Changes to a minibinder against glutaredoxin

Target, glutaredoxin from Betaproteobacteria: MAESSRARPRFTVYSRAYCHLCDDMLEALEALRGEAGFDFEAVDVDADPVLESRFGEFVPVLMHGERELARGRLDSSLVRAYLRDFG

Starting binder: SLEELIRRVREGLEAMREALREAGVDVESERVMRIFERLERLIEEGDFEEVYNLLQDEAFEAEDPDLRRGLRQFGRAVPMKYRRYLAAQQ

Structure prediction before any mutation:
């Protein structure tokens, strides 16, 4: 029996240094990862002028690929609902 | 120098105040006056990480879109100036 669709979604958090809202979102995602099936990584928008131009005004921005899931503050129920549908 | 960074950020704060006034924001409201007083103190203390975080917090809580936009624009400029200052220290 093949289980070819077991990969966990991997989210990207566009963020920057010393940003406490970014730290709060990353902390909330870390706690949620313990109970939900996803991974995530933080990307520093100040390291890439294209990312800074696109996201810098709005960090933190939570993305899955090109789909925006949240910005500013994380609502864990929205992420859980997304993961149910992503499935 | 730190003194030059403080001067540049203070100039940016005054530019934001004028831009908000031109956009029709009541810059003499108690809320806006409190934001500016806190920013002025933090800038004078050289605490630019907290300047950024205050701007970010107030922008996400602002209901007036003109106030929100001004806070975000200034908040974007502060990390750029601060990064350049930190790089020059090395």
């Amino acid at each position: 029996m093949a289980e070819s669709s077991r990969a966990r979604p991997r989210f990207t958090v566009y963020s920057r240094a010393y940003c406490h809202l970014c730290d709060d979102m990353l902390e909330a995602l870390e706690a949620l990862r313990g109970e939900a099936g996803f991974d995530f990584e933080a990307v520093d928008v100040d390291a890439d002028p294209v990312l800074e131009s696109r996201f810098g005004e709005f960090v933190p921005v939570l993305m899955h690929g090109e789909r925006e899931l949240a910005r500013g503050r994380l609502d864990s129920s929205l992420v859980r609902a997304y993961l149910r549908d992503f499935g | 120098s730190l003194e030059e960074l403080i001067r540049r950020v203070r100039e940016g704060l005054e530019a934001m105040r004028e831009a908000l006034r031109e956009a029709g924001v009541d810059v003499e409201s108690e809320r806006v006056m409190r934001i500016f007083e806190r920013l002025e103190r933090l800038i004078e203390e050289g605490d630019f990480e907290e300047v950024y975080n205050l701007l970010q917090d107030e922008a996400f809580e602002a209901e007036d879109p003109d106030l929100r936009r001004g806070l975000r624009q200034f908040g974007r400029a502060v990390p750029m100036k601060y990064r350049r200052y930190l790089a020059a220290q090395q």

Every structure and binding outcome described here was predicted by computation, and none was measured.

Mutant 1 carried E49M and D57H in binder helix 3. E49 had rested against target Y18, and D57 had hydrogen-bonded to target H20. For this binder, the pair was predicted to hinder binding, so the starting design remained the parent. No reliable binding geometry emerged, though losing an acid beside H20 may have contributed.

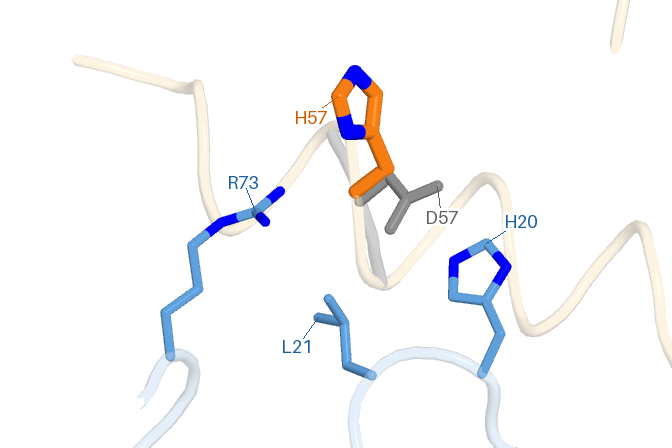
D57H overlaid on the parent's pose near target H20, L21 and R73, with the old side chain gray, the new one orange and target residues blue. Only one of the repeated predictions is pictured each time, with dashes for its possible hydrogen bonds; the discussion ignores those that don't recur across predictions.

Mutant 2 combined E49D with Y82M in helix 4. Both original residues lay against target Y18. The predicted verdict was reduced binding. The new contacts were uncertain, but a shorter acid and a missing ring plausibly left Y18 less well covered.

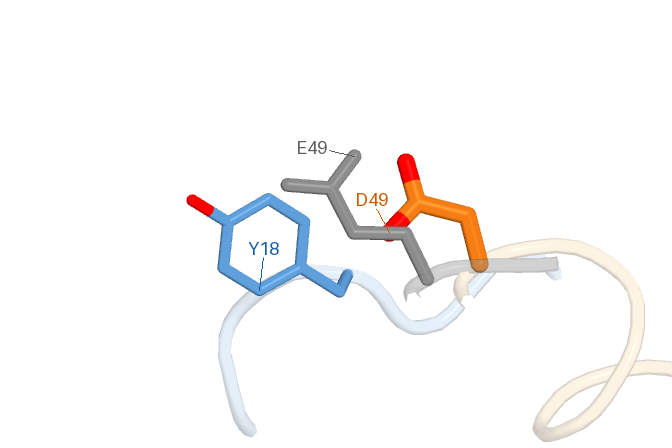
E49D beside target Y18.

Mutant 3 placed R72F and P79D in helix 4, where R72 had touched target E57 and F58, and P79 target R16. The changes were predicted to compromise affinity for the target. The binder could not be placed reliably; trading positive charge for negative may have suited the nearby target acids poorly.

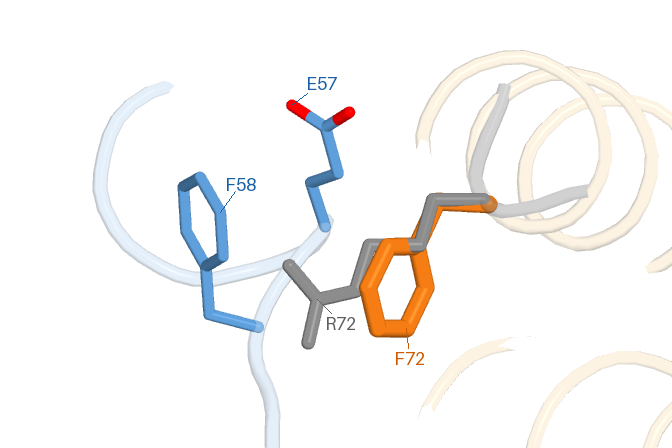
R72F overlaid on the parent's pose near target E57 and F58.

Mutant 4 carried F60V and Y82W. F60, in helix 3, had covered target L21 and G72, while Y82 met target Y18. Predicted affinity declined from that of the parent. The complex was poorly defined, but valine may have been too short for its patch, or tryptophan too bulky beside Y18.

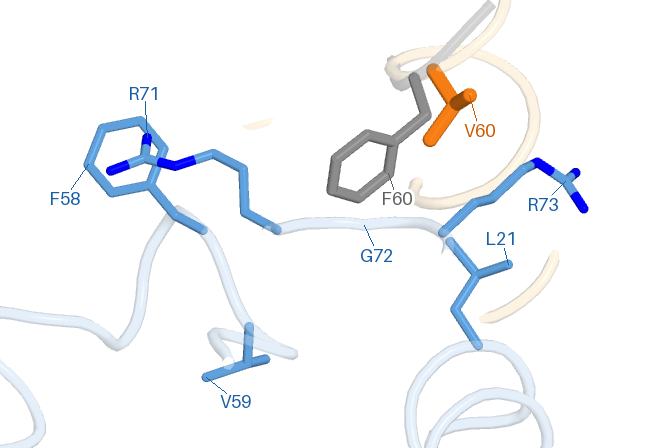
F60V overlaid on the parent's pose near target L21, F58 and G72.

Mutant 5 introduced P79Y and M80R in helix 4. P79 had touched target R16, and M80 had no consistent partner. Modelled engagement with the target intensified greatly, and this mutant became the parent. Y79 lay against target R16 and Y18 and hydrogen-bonded to target D46 and the A17 backbone, whereas R80 only grazed target E52. Binder R83 and L86 gained contact with target Y18, and binder F60 with target R71. Binder Y52, R76 and R83 lost their packing against target Y18, E57 and D46, respectively. Tyrosine offers a broad ring and a hydroxyl, and replacing proline can relieve helical strain, so P79Y seemed the likelier contributor, although neither change was tested alone.

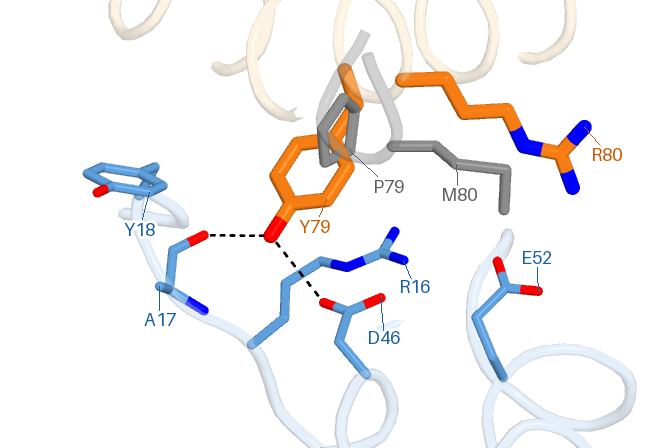
P79Y and M80R with target R16, A17, Y18, D46 and E52.

Mutant 6 carried Q56M and D57L in helix 3. Q56 had touched target L21 and hydrogen-bonded to the target V59 backbone; D57 now only brushed target L21 and R73. For this binder, the changes were predicted to hinder binding severely. No dependable pose resulted. Methionine lacks glutamine's amide, so the backbone hydrogen bond was probably forfeited.

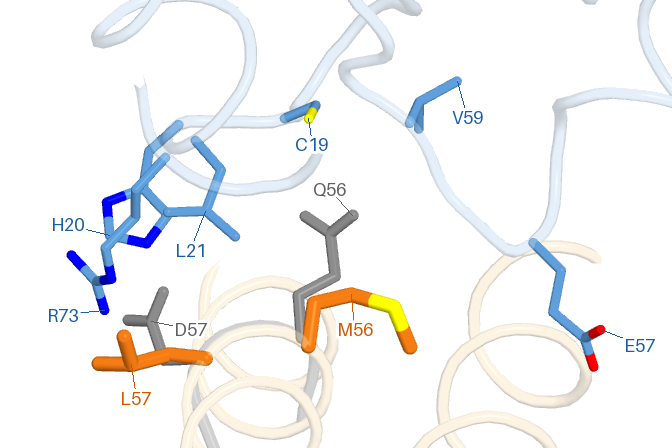
Q56M and D57L overlaid on the parent's pose near target H20, L21, V59 and R73.

Mutant 7 paired N53Y with Q56W in helix 3. N53 had touched target H20 and hydrogen-bonded to the backbone of target Y18 and H20, while Q56 met target L21 and V59. The computed verdict was greatly reduced binding. The contacts could not be resolved, but large rings probably fitted badly where small amides had reached the target backbone.

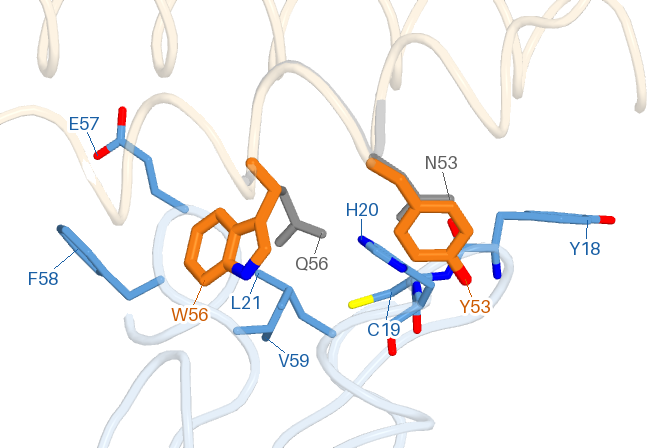
N53Y and Q56W overlaid on the parent's pose near target Y18, H20, L21 and V59.

Mutant 8 made the single change E61D in helix 3, where E61 had formed a salt bridge with target R73. The change boosted predicted affinity and was carried into the parent. D61 formed the same salt bridge, so the contacts did not explain the gain. A shorter acid might give up less flexibility on pairing.

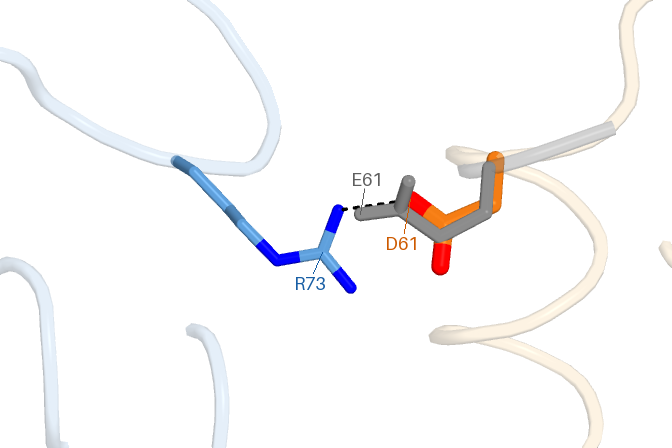
E61D beside target R73.

Mutant 9 carried D61A and Y79R. D61 had paired with target R73, and Y79 had contacted target R16, A17, Y18 and D46. Predicted affinity fell far below the parent's, with no trustworthy pose. Alanine cannot form a salt bridge, and arginine may have been repelled by target R16; either could have been responsible.

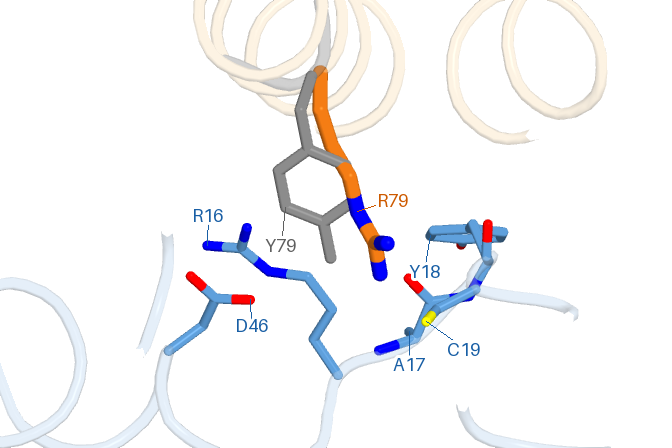
Y79R overlaid on the parent's pose near target R16, A17, Y18 and D46.

Mutant 10 combined F60N and R72Q. F60 had rested on target L21 and G72, and R72 on target E57 and F58. Modelled engagement faded sharply, and the binder's placement was uncertain. The smaller amides presumably offered less nonpolar surface to L21 and F58.

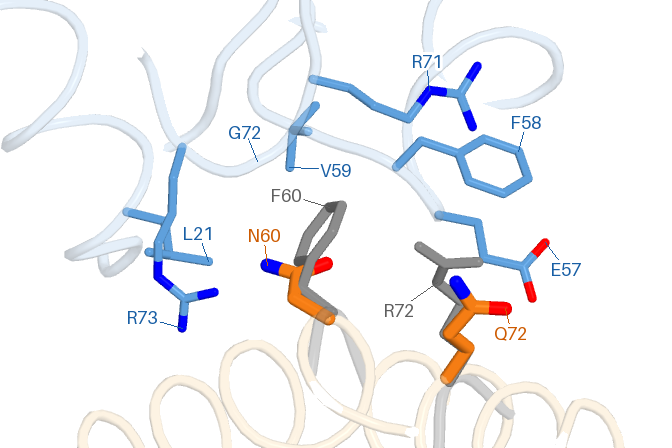
F60N and R72Q overlaid on the parent's pose near target L21, E57, F58 and G72.

Mutant 11 carried F60Y and L86Y. F60 had covered target L21 and G72, while L86, in helix 4, touched target Y18. For this binder, the pair was predicted to hinder binding greatly. Y60 lay against target L21, R71 and G72 and added a hydrogen bond to the target F58 backbone, but Y86 found no stable partner. Target Y18 also lost its backbone hydrogen bond with binder N53 and its packing with binder Y79. These losses apparently outweighed the new bond, though either change could have caused them.

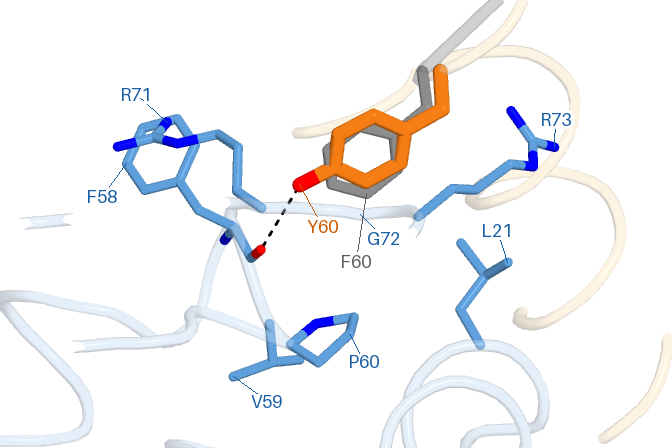
F60Y among target L21, F58, R71 and G72.

Mutant 12 paired Q56W with R72M. Q56 had met target L21 and the V59 backbone, and R72 target E57 and F58. The predicted verdict was much weaker binding, without a well-defined complex. Tryptophan may have crowded the backbone site, although the charge lost at binder position 72 could also have mattered.

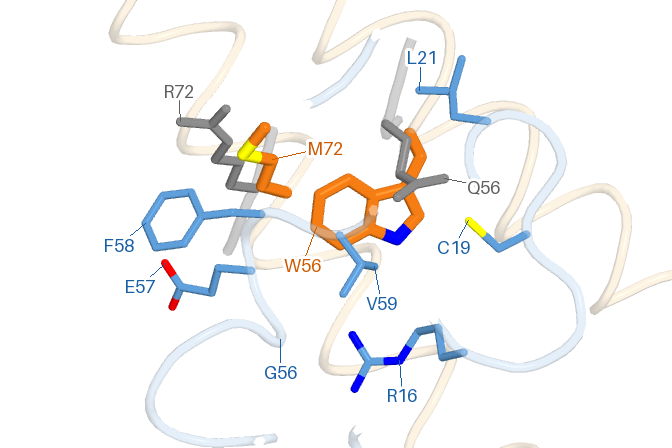
Q56W and R72M near target L21, E57, F58 and V59.

Mutant 13 carried N53H and L86Y. N53 had hydrogen-bonded to the backbone of target Y18 and H20, and L86 had leaned on that same Y18. The changes were predicted to compromise affinity severely. The pose was unreliable, but histidine may have missed asparagine's bonding geometry, and tyrosine may have fitted poorly in leucine's place.

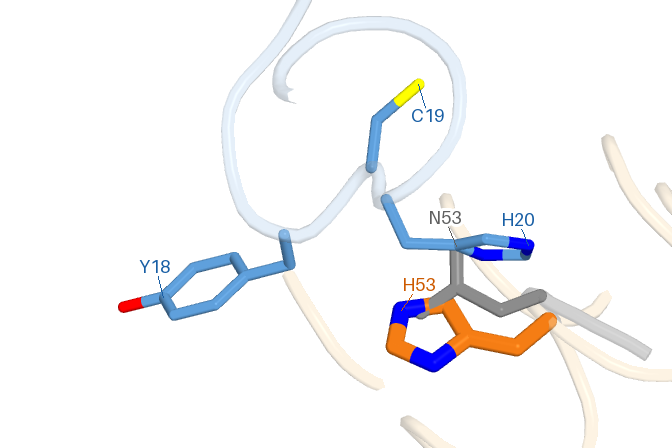
N53H beside target Y18, C19 and H20.

Mutant 14 introduced E50D in helix 3 and R76K in helix 4. E50 had made no lasting target contact, and R76 had only grazed target E57. Predicted affinity improved over the parent's, and both changes were kept. D50 still had no steady partner, and K76 merely brushed target E52 and E57. Both charges were preserved, and the contacts gave no clear reason for the gain.

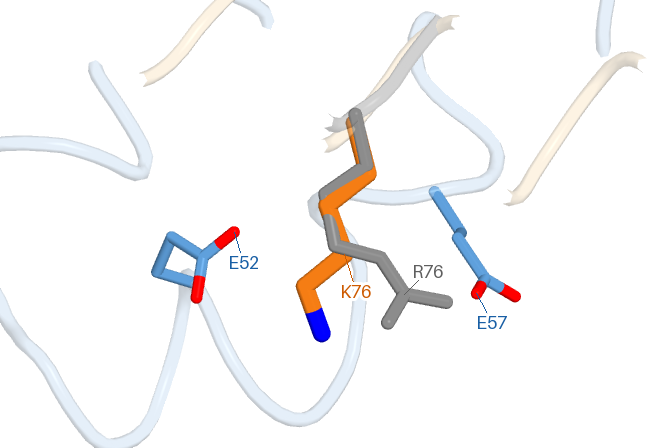
R76K near target E52 and E57.

Mutant 15 applied N53Y and Q56W to the new parent. N53 had touched target C19 and H20, Q56 had touched target L21, and both still hydrogen-bonded to the target backbone. Modelled engagement faded steeply, leaving no credible pose. As in mutant 7, added bulk and lost amides were the likely causes.

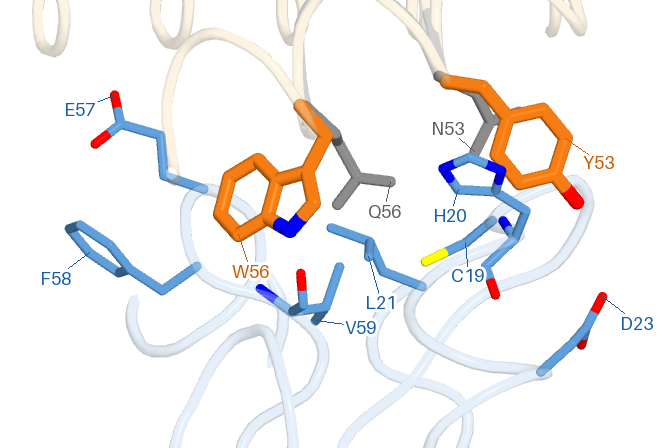
N53Y and Q56W overlaid on the parent's pose near target C19, H20, L21 and V59.

Mutant 16 made the single change Y52S in helix 3. Y52 had lain against target R16 and C19 and hydrogen-bonded to R16. For this binder, Y52S was predicted to hinder binding greatly. S52 made no consistent contact, and binder N53 lost its bond to the target Y18 backbone, although binder K76 gained packing and a salt bridge with target E57. Serine retains a hydroxyl but probably lacked the reach and surface of the ring.

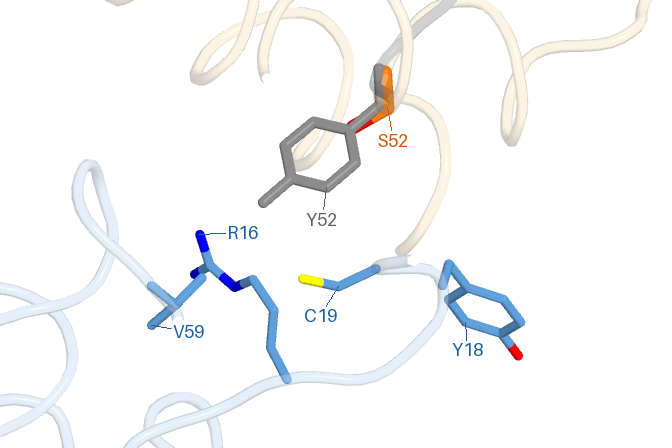
Y52S near target R16, Y18, C19 and V59.

The best design was mutant 14, carrying E50D, E61D, R76K, P79Y and M80R. It had a confidently modelled interface and was predicted to bind far better than the start.

Final binder: SLEELIRRVREGLEAMREALREAGVDVESERVMRIFERLERLIEEGDFEDVYNLLQDEAFDAEDPDLRRGLRQFGKAVYRKYRRYLAAQQ

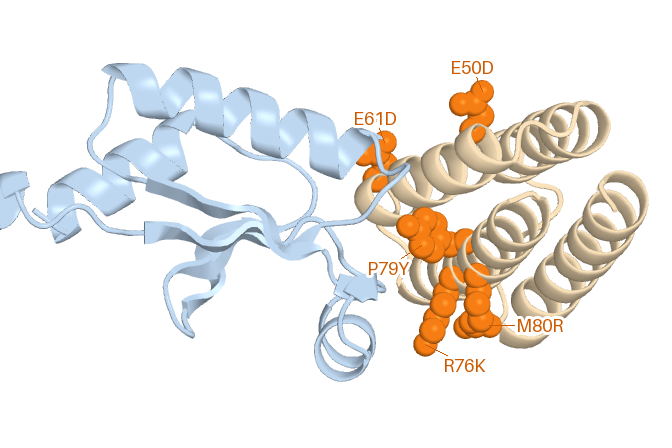
The final complex, with the target pale blue, the binder pale orange and side chains that differ from the start as orange spheres.

The predictions favored a binder that surrounds the target loop from R16 to C19, with tyrosines at binder positions 52 and 79 against target R16, and binder E49, Y79, Y82, R83 and L86 around target Y18. They also favored the binder amides N53 and Q56 for hydrogen bonds to the target backbone, binder F60 over target L21 and G72, and binder R72 along target F58. Charges were complementary: binder D57 and D61 paired with target R73, with aspartate preferred to glutamate at 61, and binder R83 paired with target D46.

The predictions disfavored cutting binder Y52 down to serine. They also disfavored mutants with rings at 53 or 56, methionine at 56, smaller residues at 60, tyrosine at 86, or charged residues at 79, although all of that evidence came from paired changes.